# Fitting a helical minibinder to a CGNR zinc finger protein

The site on this zinc finger CGNR domain-containing protein poses a problem of mixed chemistry. A tryptophan, methionines and prolines lie across loops and helices, with polar and charged groups among them. A binder has to cover the nonpolar surface while leaving the polar groups either a partner or access to water.

Target sequence: MDHDDTAASTRRLLLAAAPGGLCVVQDLLNSASMPVASVPDLLADQATAQAWLDTSLQTWSQQAGRTPPRITLSDDDLVALRELRSRIRGWLTDEGQDRSALTFEAGVALYDGRLAFELRGSGAAVVISLVLLESLLASHTGALSRLKTCMNPACGAAFYDLSRNSTRVWHDMKTCGNPINLRASRARRRTPPEARRAPKIASGERESTPSIE

Starting minibinder, 69 residues: SKEVEEIMRYFEKMDEAAQEGNNDKFYKALDERYEAGKKYAKKLGDKELLESFENFYEGLKKAMDRRNQ

The predicted pose of the binder on its target:
Amino acid sequence: MDHDDTAASTRRLLLAAAPGGLCVVQDLLNSASMPVASVPDLLADQATAQAWLDTSLQTWSQQAGRTPPRITLSDDDLVALRELRSRIRGWLTDEGQDRSALTFEAGVALYDGRLAFELRGSGAAVVISLVLLESLLASHTGALSRLKTCMNPACGAAFYDLSRNSTRVWHDMKTCGNPINLRASRARRRTPPEARRAPKIASGERESTPSIE
Amino acid sequence: SKEVEEIMRYFEKMDEAAQEGNNDKFYKALDERYEAGKKYAKKLGDKELLESFENFYEGLKKAMDRRNQ
């Protein structure tokens, strides 16, 4: 059965994945509850967080061309991941930044004529390392500056700005600009199922992967 | 209605201003959207809608003030 997995934090918001490995950073930001979309915090409990992480690593593996690490989350790991999410959001929005150091360890190795990195640690430490490493790589290519959060405070969805001059500020003009639609969308989270069948814009297969020209 | 269309036109002007990097145009359109939204929400007696316009206004103003530092 082809249905949207609620664990797909970016896709549940009808957003395309950021390119390459940056998608894992975007997925972390979009794991938060968001009032405008009436979606829950995917890091609220272990089972939901594990499903989110597994889904996010699968997307990352496909886009980065790497074998996904095996990571099993404990309850203590969830606290660390929620803190990481807050730290990354504060850093990217320049709002309420925690200035304490956040470090990671990774190896760099040469395999079959290609350079690769090797993540180390377990649980949340591996996720922290992956997020920081992919952020670092994206900062050096310029891609990180295109990972933005919607300026509508009721939204805050993380999107990758593909506009020519990097000028996009909203996740979606129709959704985020129309106060009537935003209210209706929130109320509709409890709506009759029939009302959602047609225009829902099935988030699952709408090419979350960038189909860049 | 016409009121919703007017509110959306101001939002489109905010988007245009952001695309142009024109801060003065952005703040003006933000103020205009807020005033139109307050008037509409009060006409309807809809306190949740009024709060939505207030939260949007305050949040956007803070975000723009920060970016323009």

The structures and binding effects described here are all computed, and none has been measured. The binder starts with its first and third helices against the target, both touching the target's Trp170 and Pro179. Each variant is made from the best design so far and compared with it.

## Leu60→Phe

Putting phenylalanine at binder position 60, in the third helix, makes the modelled interaction much weaker. The original leucine rests against the target's Met151 and Trp170. With the ring, the binder cannot be placed reliably, so there are no new contacts to interpret. A plausible reading is that this space cannot take so large a side chain.

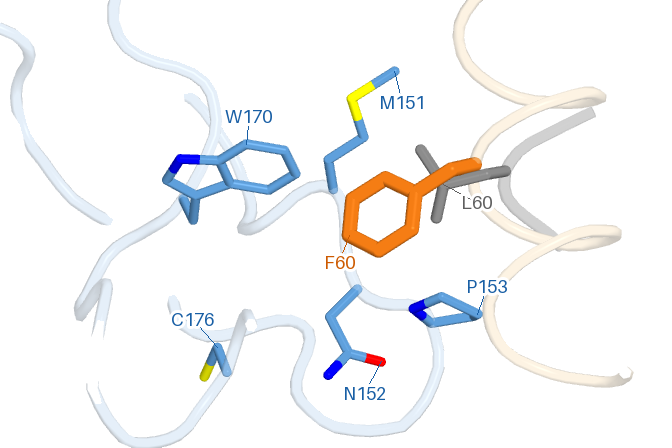
Leu60→Phe, with the old side chain in gray, the new one in orange, and target residues including Met151 and Trp170 in blue. Here and below, any dashes link polar atoms that lie close in one sampled model; the text follows the consensus of the predictions, so the two can differ.

## Asp15→Glu

The modelled interaction weakens sharply with Asp15→Glu in the binder's first helix. Aspartate hydrogen-bonds to the target's Trp170 and lies against both that residue and Met173. Glutamate carries the same charge one methylene farther out, which may spoil the spacing, although the variant's placement is too uncertain to confirm this.

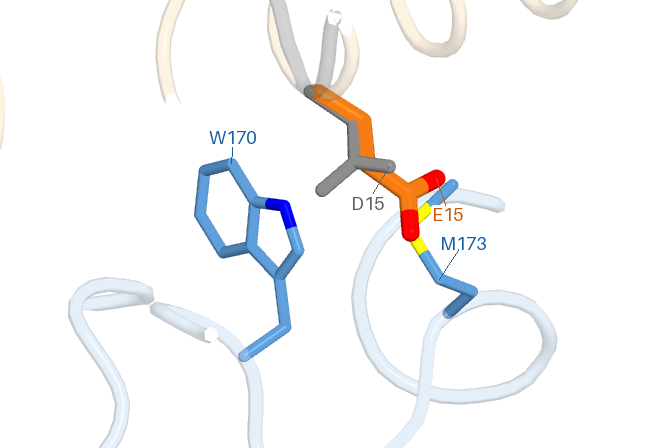
Asp15→Glu near target Trp170 and Met173, with the variant laid onto the earlier design's pose.

## Met8→Ile

Met8→Ile, also in the first helix, gives a weaker modelled interaction. The methionine lies over the target's Gly177 and Asn178, and no dependable arrangement emerges for its replacement. Because glycine has no side chain, this surface is partly backbone, which a flexible nonpolar chain may follow better than a branched one.

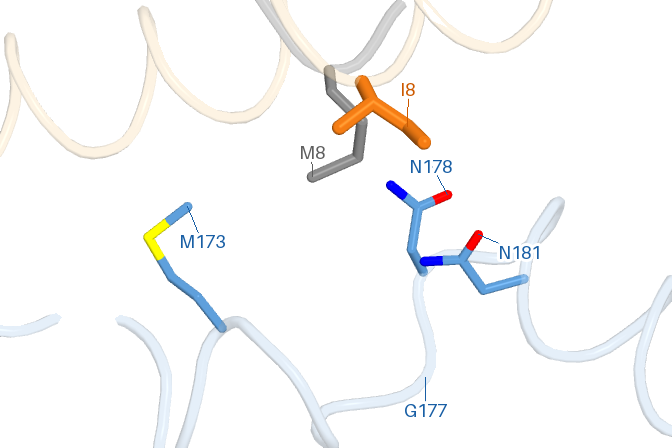
Met8→Ile beside target Met173, Gly177, Asn178 and Asn181.

## Ala18→Ile

With Ala18→Ile, farther along the first helix, the modelled interaction gets stronger. Alanine touches the target's Val169 with its lone methyl group, and isoleucine keeps the same partner. The gain probably comes from covering that nonpolar side chain more fully. This variant becomes the best design so far, and Ile18 is carried forward.

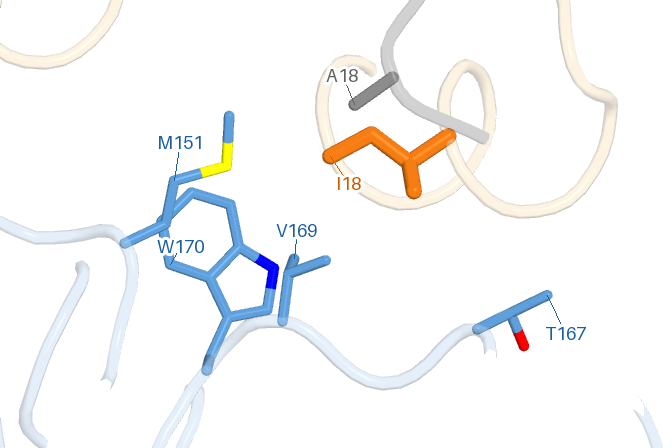
Ala18→Ile with target Met151, Thr167, Val169 and Trp170.

## Phe11→Ile

Replacing the binder's Phe11 with isoleucine greatly weakens the modelled interaction. From the middle of the first helix, the ring spans the target's Trp170, Met173, Cys176 and Gly177. The variant has no trustworthy bound structure. Isoleucine is also hydrophobic, so the loss suggests that the reach and flat face of the ring matter.

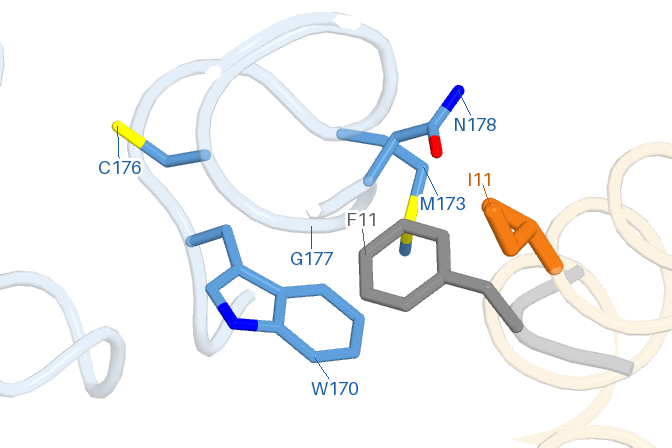
Phe11→Ile among target residues including Trp170, Met173, Cys176 and Gly177.

## Arg66→Pro

Near the end of the binder's third helix, Arg66→Pro leaves the modelled interaction weaker. Arginine lies against the target's Glu95, whereas proline finds no consistent partner, and the binder's Leu60 also loses contact with the target's Trp170. Proline removes a positive charge and a backbone hydrogen-bond donor, so both lost attraction and a disturbed helix could contribute.

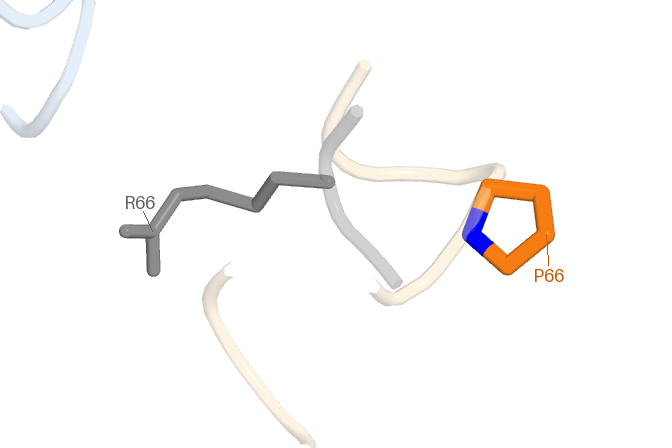
Arg66→Pro, with the old binder laid onto the new pose and no target residue close enough to draw.

## Phe11→Val

Valine at binder position 11 yields a far weaker modelled interaction. The ring's contacts with the target's Trp170, Met173, Cys176 and Gly177 give way to a complex too uncertain to read. Valine is smaller even than isoleucine and presumably leaves much of this patch uncovered.

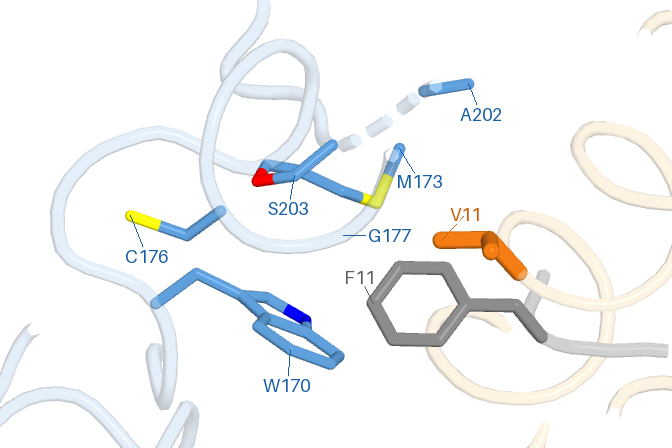
Phe11→Val, with target residues including Trp170, Met173, Cys176 and Gly177.

## Met64→Arg

When Met64 in the binder's third helix becomes arginine, the modelled interaction is much weaker. The methionine meets the target's Met151, pairing two pliable nonpolar chains. Arginine may bring a charge where shedding water is costly, but without a well-defined complex that remains an inference.

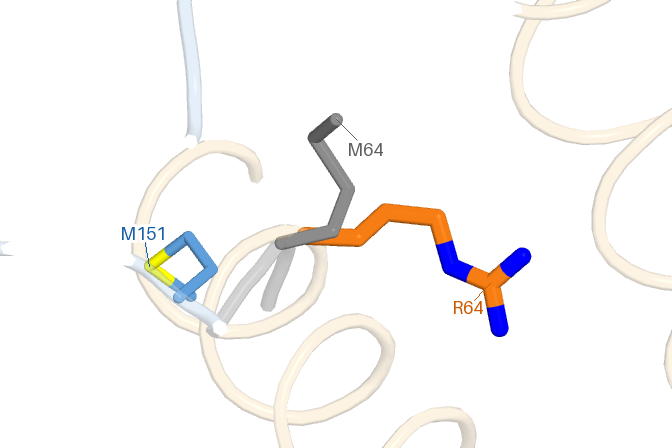
Met64→Arg next to target Met151.

## Ile18→Leu

Ile18→Leu leaves the modelled interaction essentially unchanged. The binder's isoleucine sits against the target's Val169, while leucine only grazes Met151, Val169 and Trp170. The two side chains are the same size, and several light contacts may make up for one firmer one. Nonpolar bulk seems to count for more than branching here. Ile18 stays.

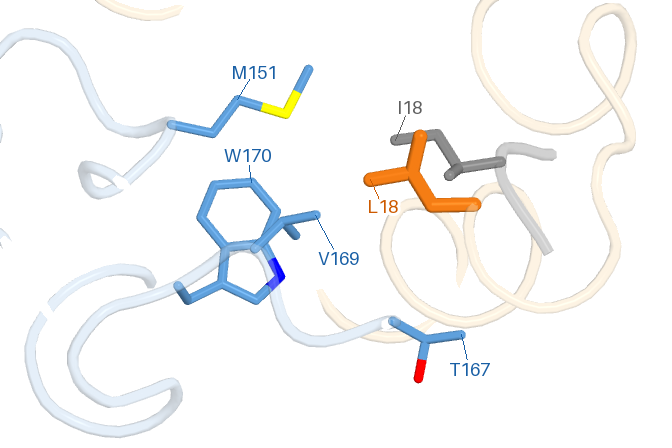
Ile18→Leu near target Met151, Thr167, Val169 and Trp170.

## Asp15→Phe

Exchanging the binder's Asp15 for phenylalanine weakens the modelled interaction severely. The ring cannot accept the hydrogen bond that aspartate takes from the target's Trp170, and it needs more room beside Met173. No credible docking is predicted, so lost bonding and crowding cannot be told apart. Nonpolar neighbours apparently do not guarantee a good home for a nonpolar residue.

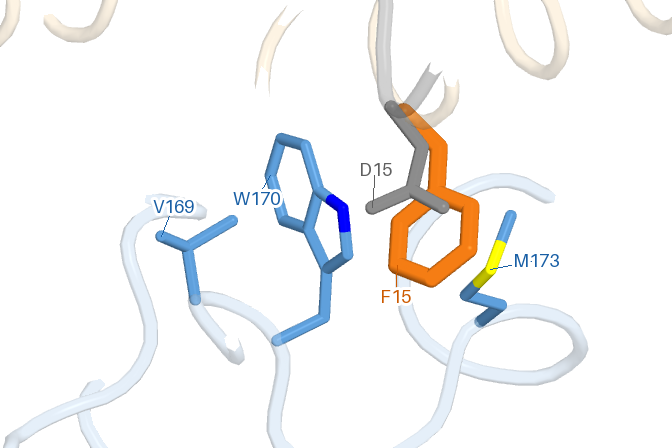
Asp15→Phe laid onto the earlier design's pose, with target Val169, Trp170 and Met173.

## Leu49→Trp

Early in the binder's third helix, Leu49→Trp makes the modelled interaction far weaker. Leucine leans on the target's Arg183. Tryptophan can stack with arginine in other settings, but here the binder's position becomes uncertain, perhaps because the indole is too large for the space.

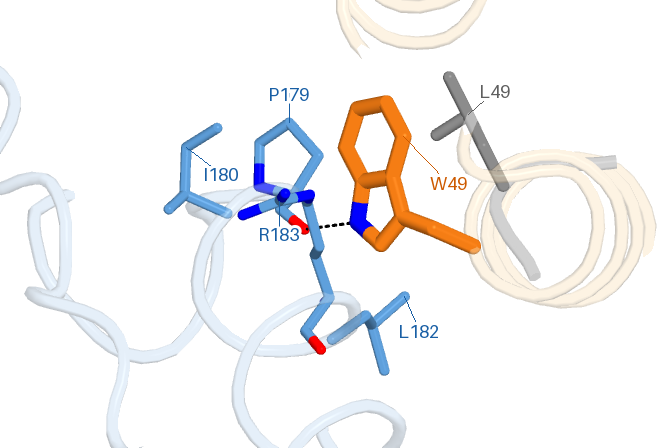
Leu49→Trp alongside target Pro179, Ile180, Leu182 and Arg183.

## Met8→Gln

The modelled interaction gets weaker with Met8→Gln. Where methionine covers the target's Gly177 and Asn178, glutamine merely brushes Met173 and Asn178. The binder's Ile7 also loses the target's Pro179, although its Ile18 picks up the target's Met151. Glutamine has similar length and isoleucine similar hydrophobicity, so the two variants together suggest that methionine helps by combining both.

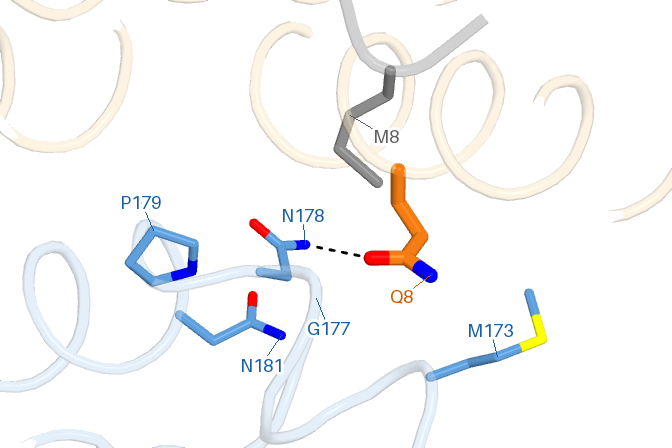
Met8→Gln with target residues including Met173, Gly177, Asn178 and Pro179.

## Leu60→Val

Shortening the binder's Leu60 to valine makes the modelled interaction much stronger. In the best design so far, leucine touches the target's Met151, Pro153 and Trp170. Valine keeps Met151 and Trp170 and gives up Pro153, while the binder's Met14 gains contact with that same tryptophan. The smaller side chain may let both helices settle around the indole. Val60 is carried forward with Ile18.

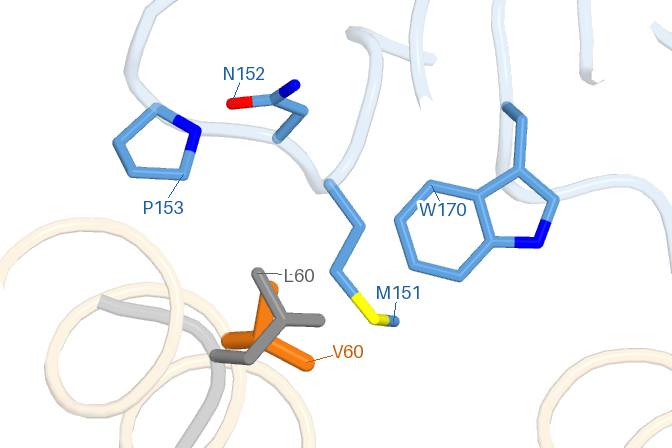
Leu60→Val beside target Met151, Asn152, Pro153 and Trp170.

## Val60→Ile

Val60→Ile adds back one carbon, and the modelled interaction weakens. Isoleucine retains the target's Met151 and Trp170 and reaches Pro153, as leucine did. Since it shares valine's branching near the backbone, size is the likelier cause. Touching more of the target need not mean fitting it better.

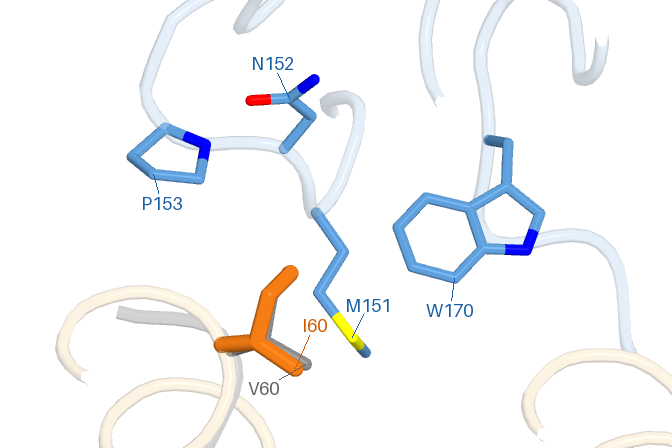
Val60→Ile with target Met151, Asn152, Pro153 and Trp170.

## Phe11→Thr

With threonine in place of the binder's Phe11, the modelled interaction is far weaker. Of the ring's partners on the target, only Met173 remains, while Trp170, Cys176 and Gly177 are lost. The hydroxyl may add a penalty, but nonpolar isoleucine and valine also fare badly, so inadequate coverage is the simplest shared explanation.

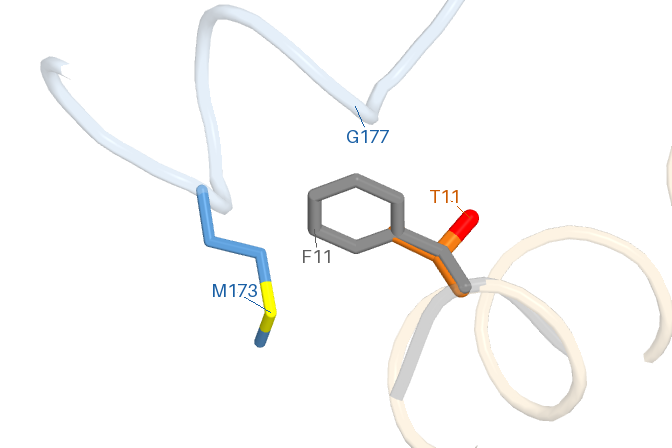
Phe11→Thr near target Met173 and Gly177, with the old binder laid onto the new pose.

## Asp15→Glu revisited

Made in the binder that carries Ile18/Val60, Asp15→Glu produces a weaker modelled interaction. This time the contacts can be read. Glutamate keeps the hydrogen bond to the target's Trp170 and the contact with Met173, but no longer nestles against the tryptophan. The binder's Gln19 loses its hydrogen bond to the backbone of the target's Thr167, while its Met64 gains the target's Met151. The longer chain seems to preserve one bond at the expense of the neighbouring fit.

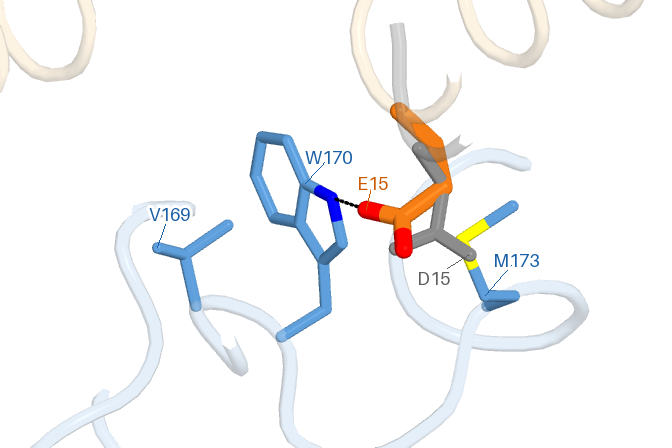
Asp15→Glu beside target Val169, Trp170 and Met173.

## Val60→Met

Methionine at binder position 60 weakens the modelled interaction greatly. Like valine, it touches the target's Met151 and Trp170, and the differences appear around it. The binder's Met14 and Phe56 both lose the tryptophan, while its Phe26 and Met64 gain the target's Met151. The longer chain probably pushes its neighbours off the indole, and the added contacts do not compensate.

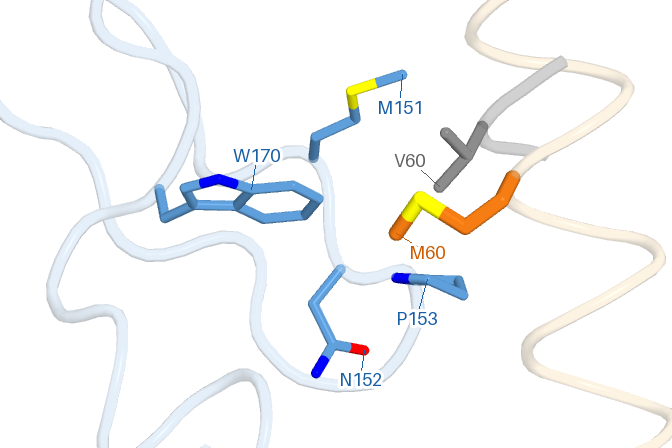
Val60→Met among target Met151, Asn152, Pro153 and Trp170.

## Arg66→Lys

After Arg66→Lys, the modelled interaction is about as strong as before. The binder's arginine touches the target's Asp94 and Glu95 and forms a salt bridge with the latter. Lysine instead lies against Asp94 and hydrogen-bonds to its backbone. This acidic loop appears to accept either flexible, positive side chain, and Arg66 is retained.

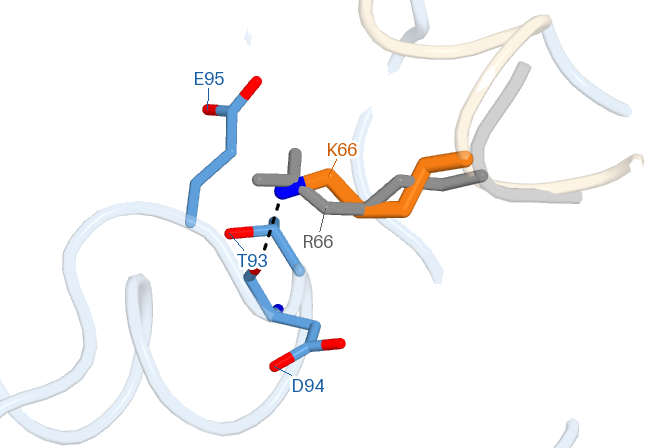
Arg66→Lys with target Thr93, Asp94 and Glu95.

## The resulting design

The best design overall carries Ala18→Ile/Leu60→Val, and its modelled interaction is much stronger than that of the start, with a confidently predicted interface.

Final sequence: SKEVEEIMRYFEKMDEAIQEGNNDKFYKALDERYEAGKKYAKKLGDKELLESFENFYEGVKKAMDRRNQ

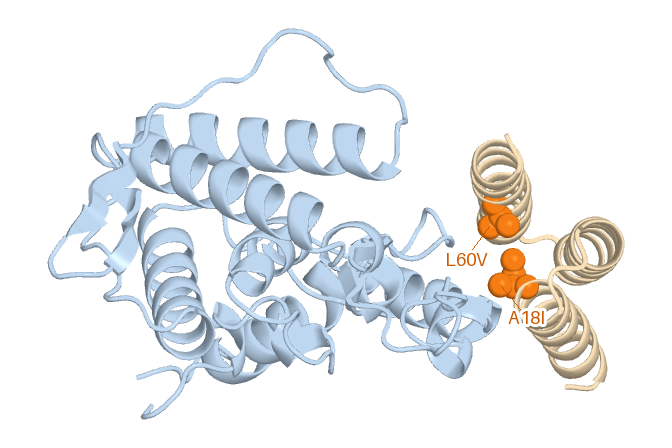
The whole final complex, with the target in pale blue, the binder in pale orange, and the side chains from Ala18→Ile/Leu60→Val as orange spheres.

## What this target wants from a binder

The predictions favor a close fit around the target's Trp170, supplied by the binder's Phe11, Met14, Asp15, Phe56 and Val60. Among the residues tried, position 11 does best with a broad aromatic ring, position 15 with a short hydrogen-bond acceptor, and position 60 with a small branched hydrophobe. Nearby, binder position 18 favors isoleucine or leucine by the target's Val169, and position 8 favors methionine over the target's Gly177 and Asn178.

Farther out, the models accept arginine or lysine at binder position 66, facing the target's acidic loop. In the final model, the binder's Gln19 hydrogen-bonds to the target's Thr167. Salt bridges join binder Asp46 to target Arg183, binder Glu48 to target Arg186 and Arg190, and binder Lys62 to target Glu95, though no variant isolates what these pairs contribute.

On the binder, the predictions argue against shrinking position 11, enlarging 15 or 60, and putting a branched or polar chain at 8. They also disfavor tryptophan at 49, arginine at 64 and proline at 66. Added bulk is predicted to help beside the target's Val169, whereas at position 60 it pays to leave room for the neighbouring side chains to reach the tryptophan.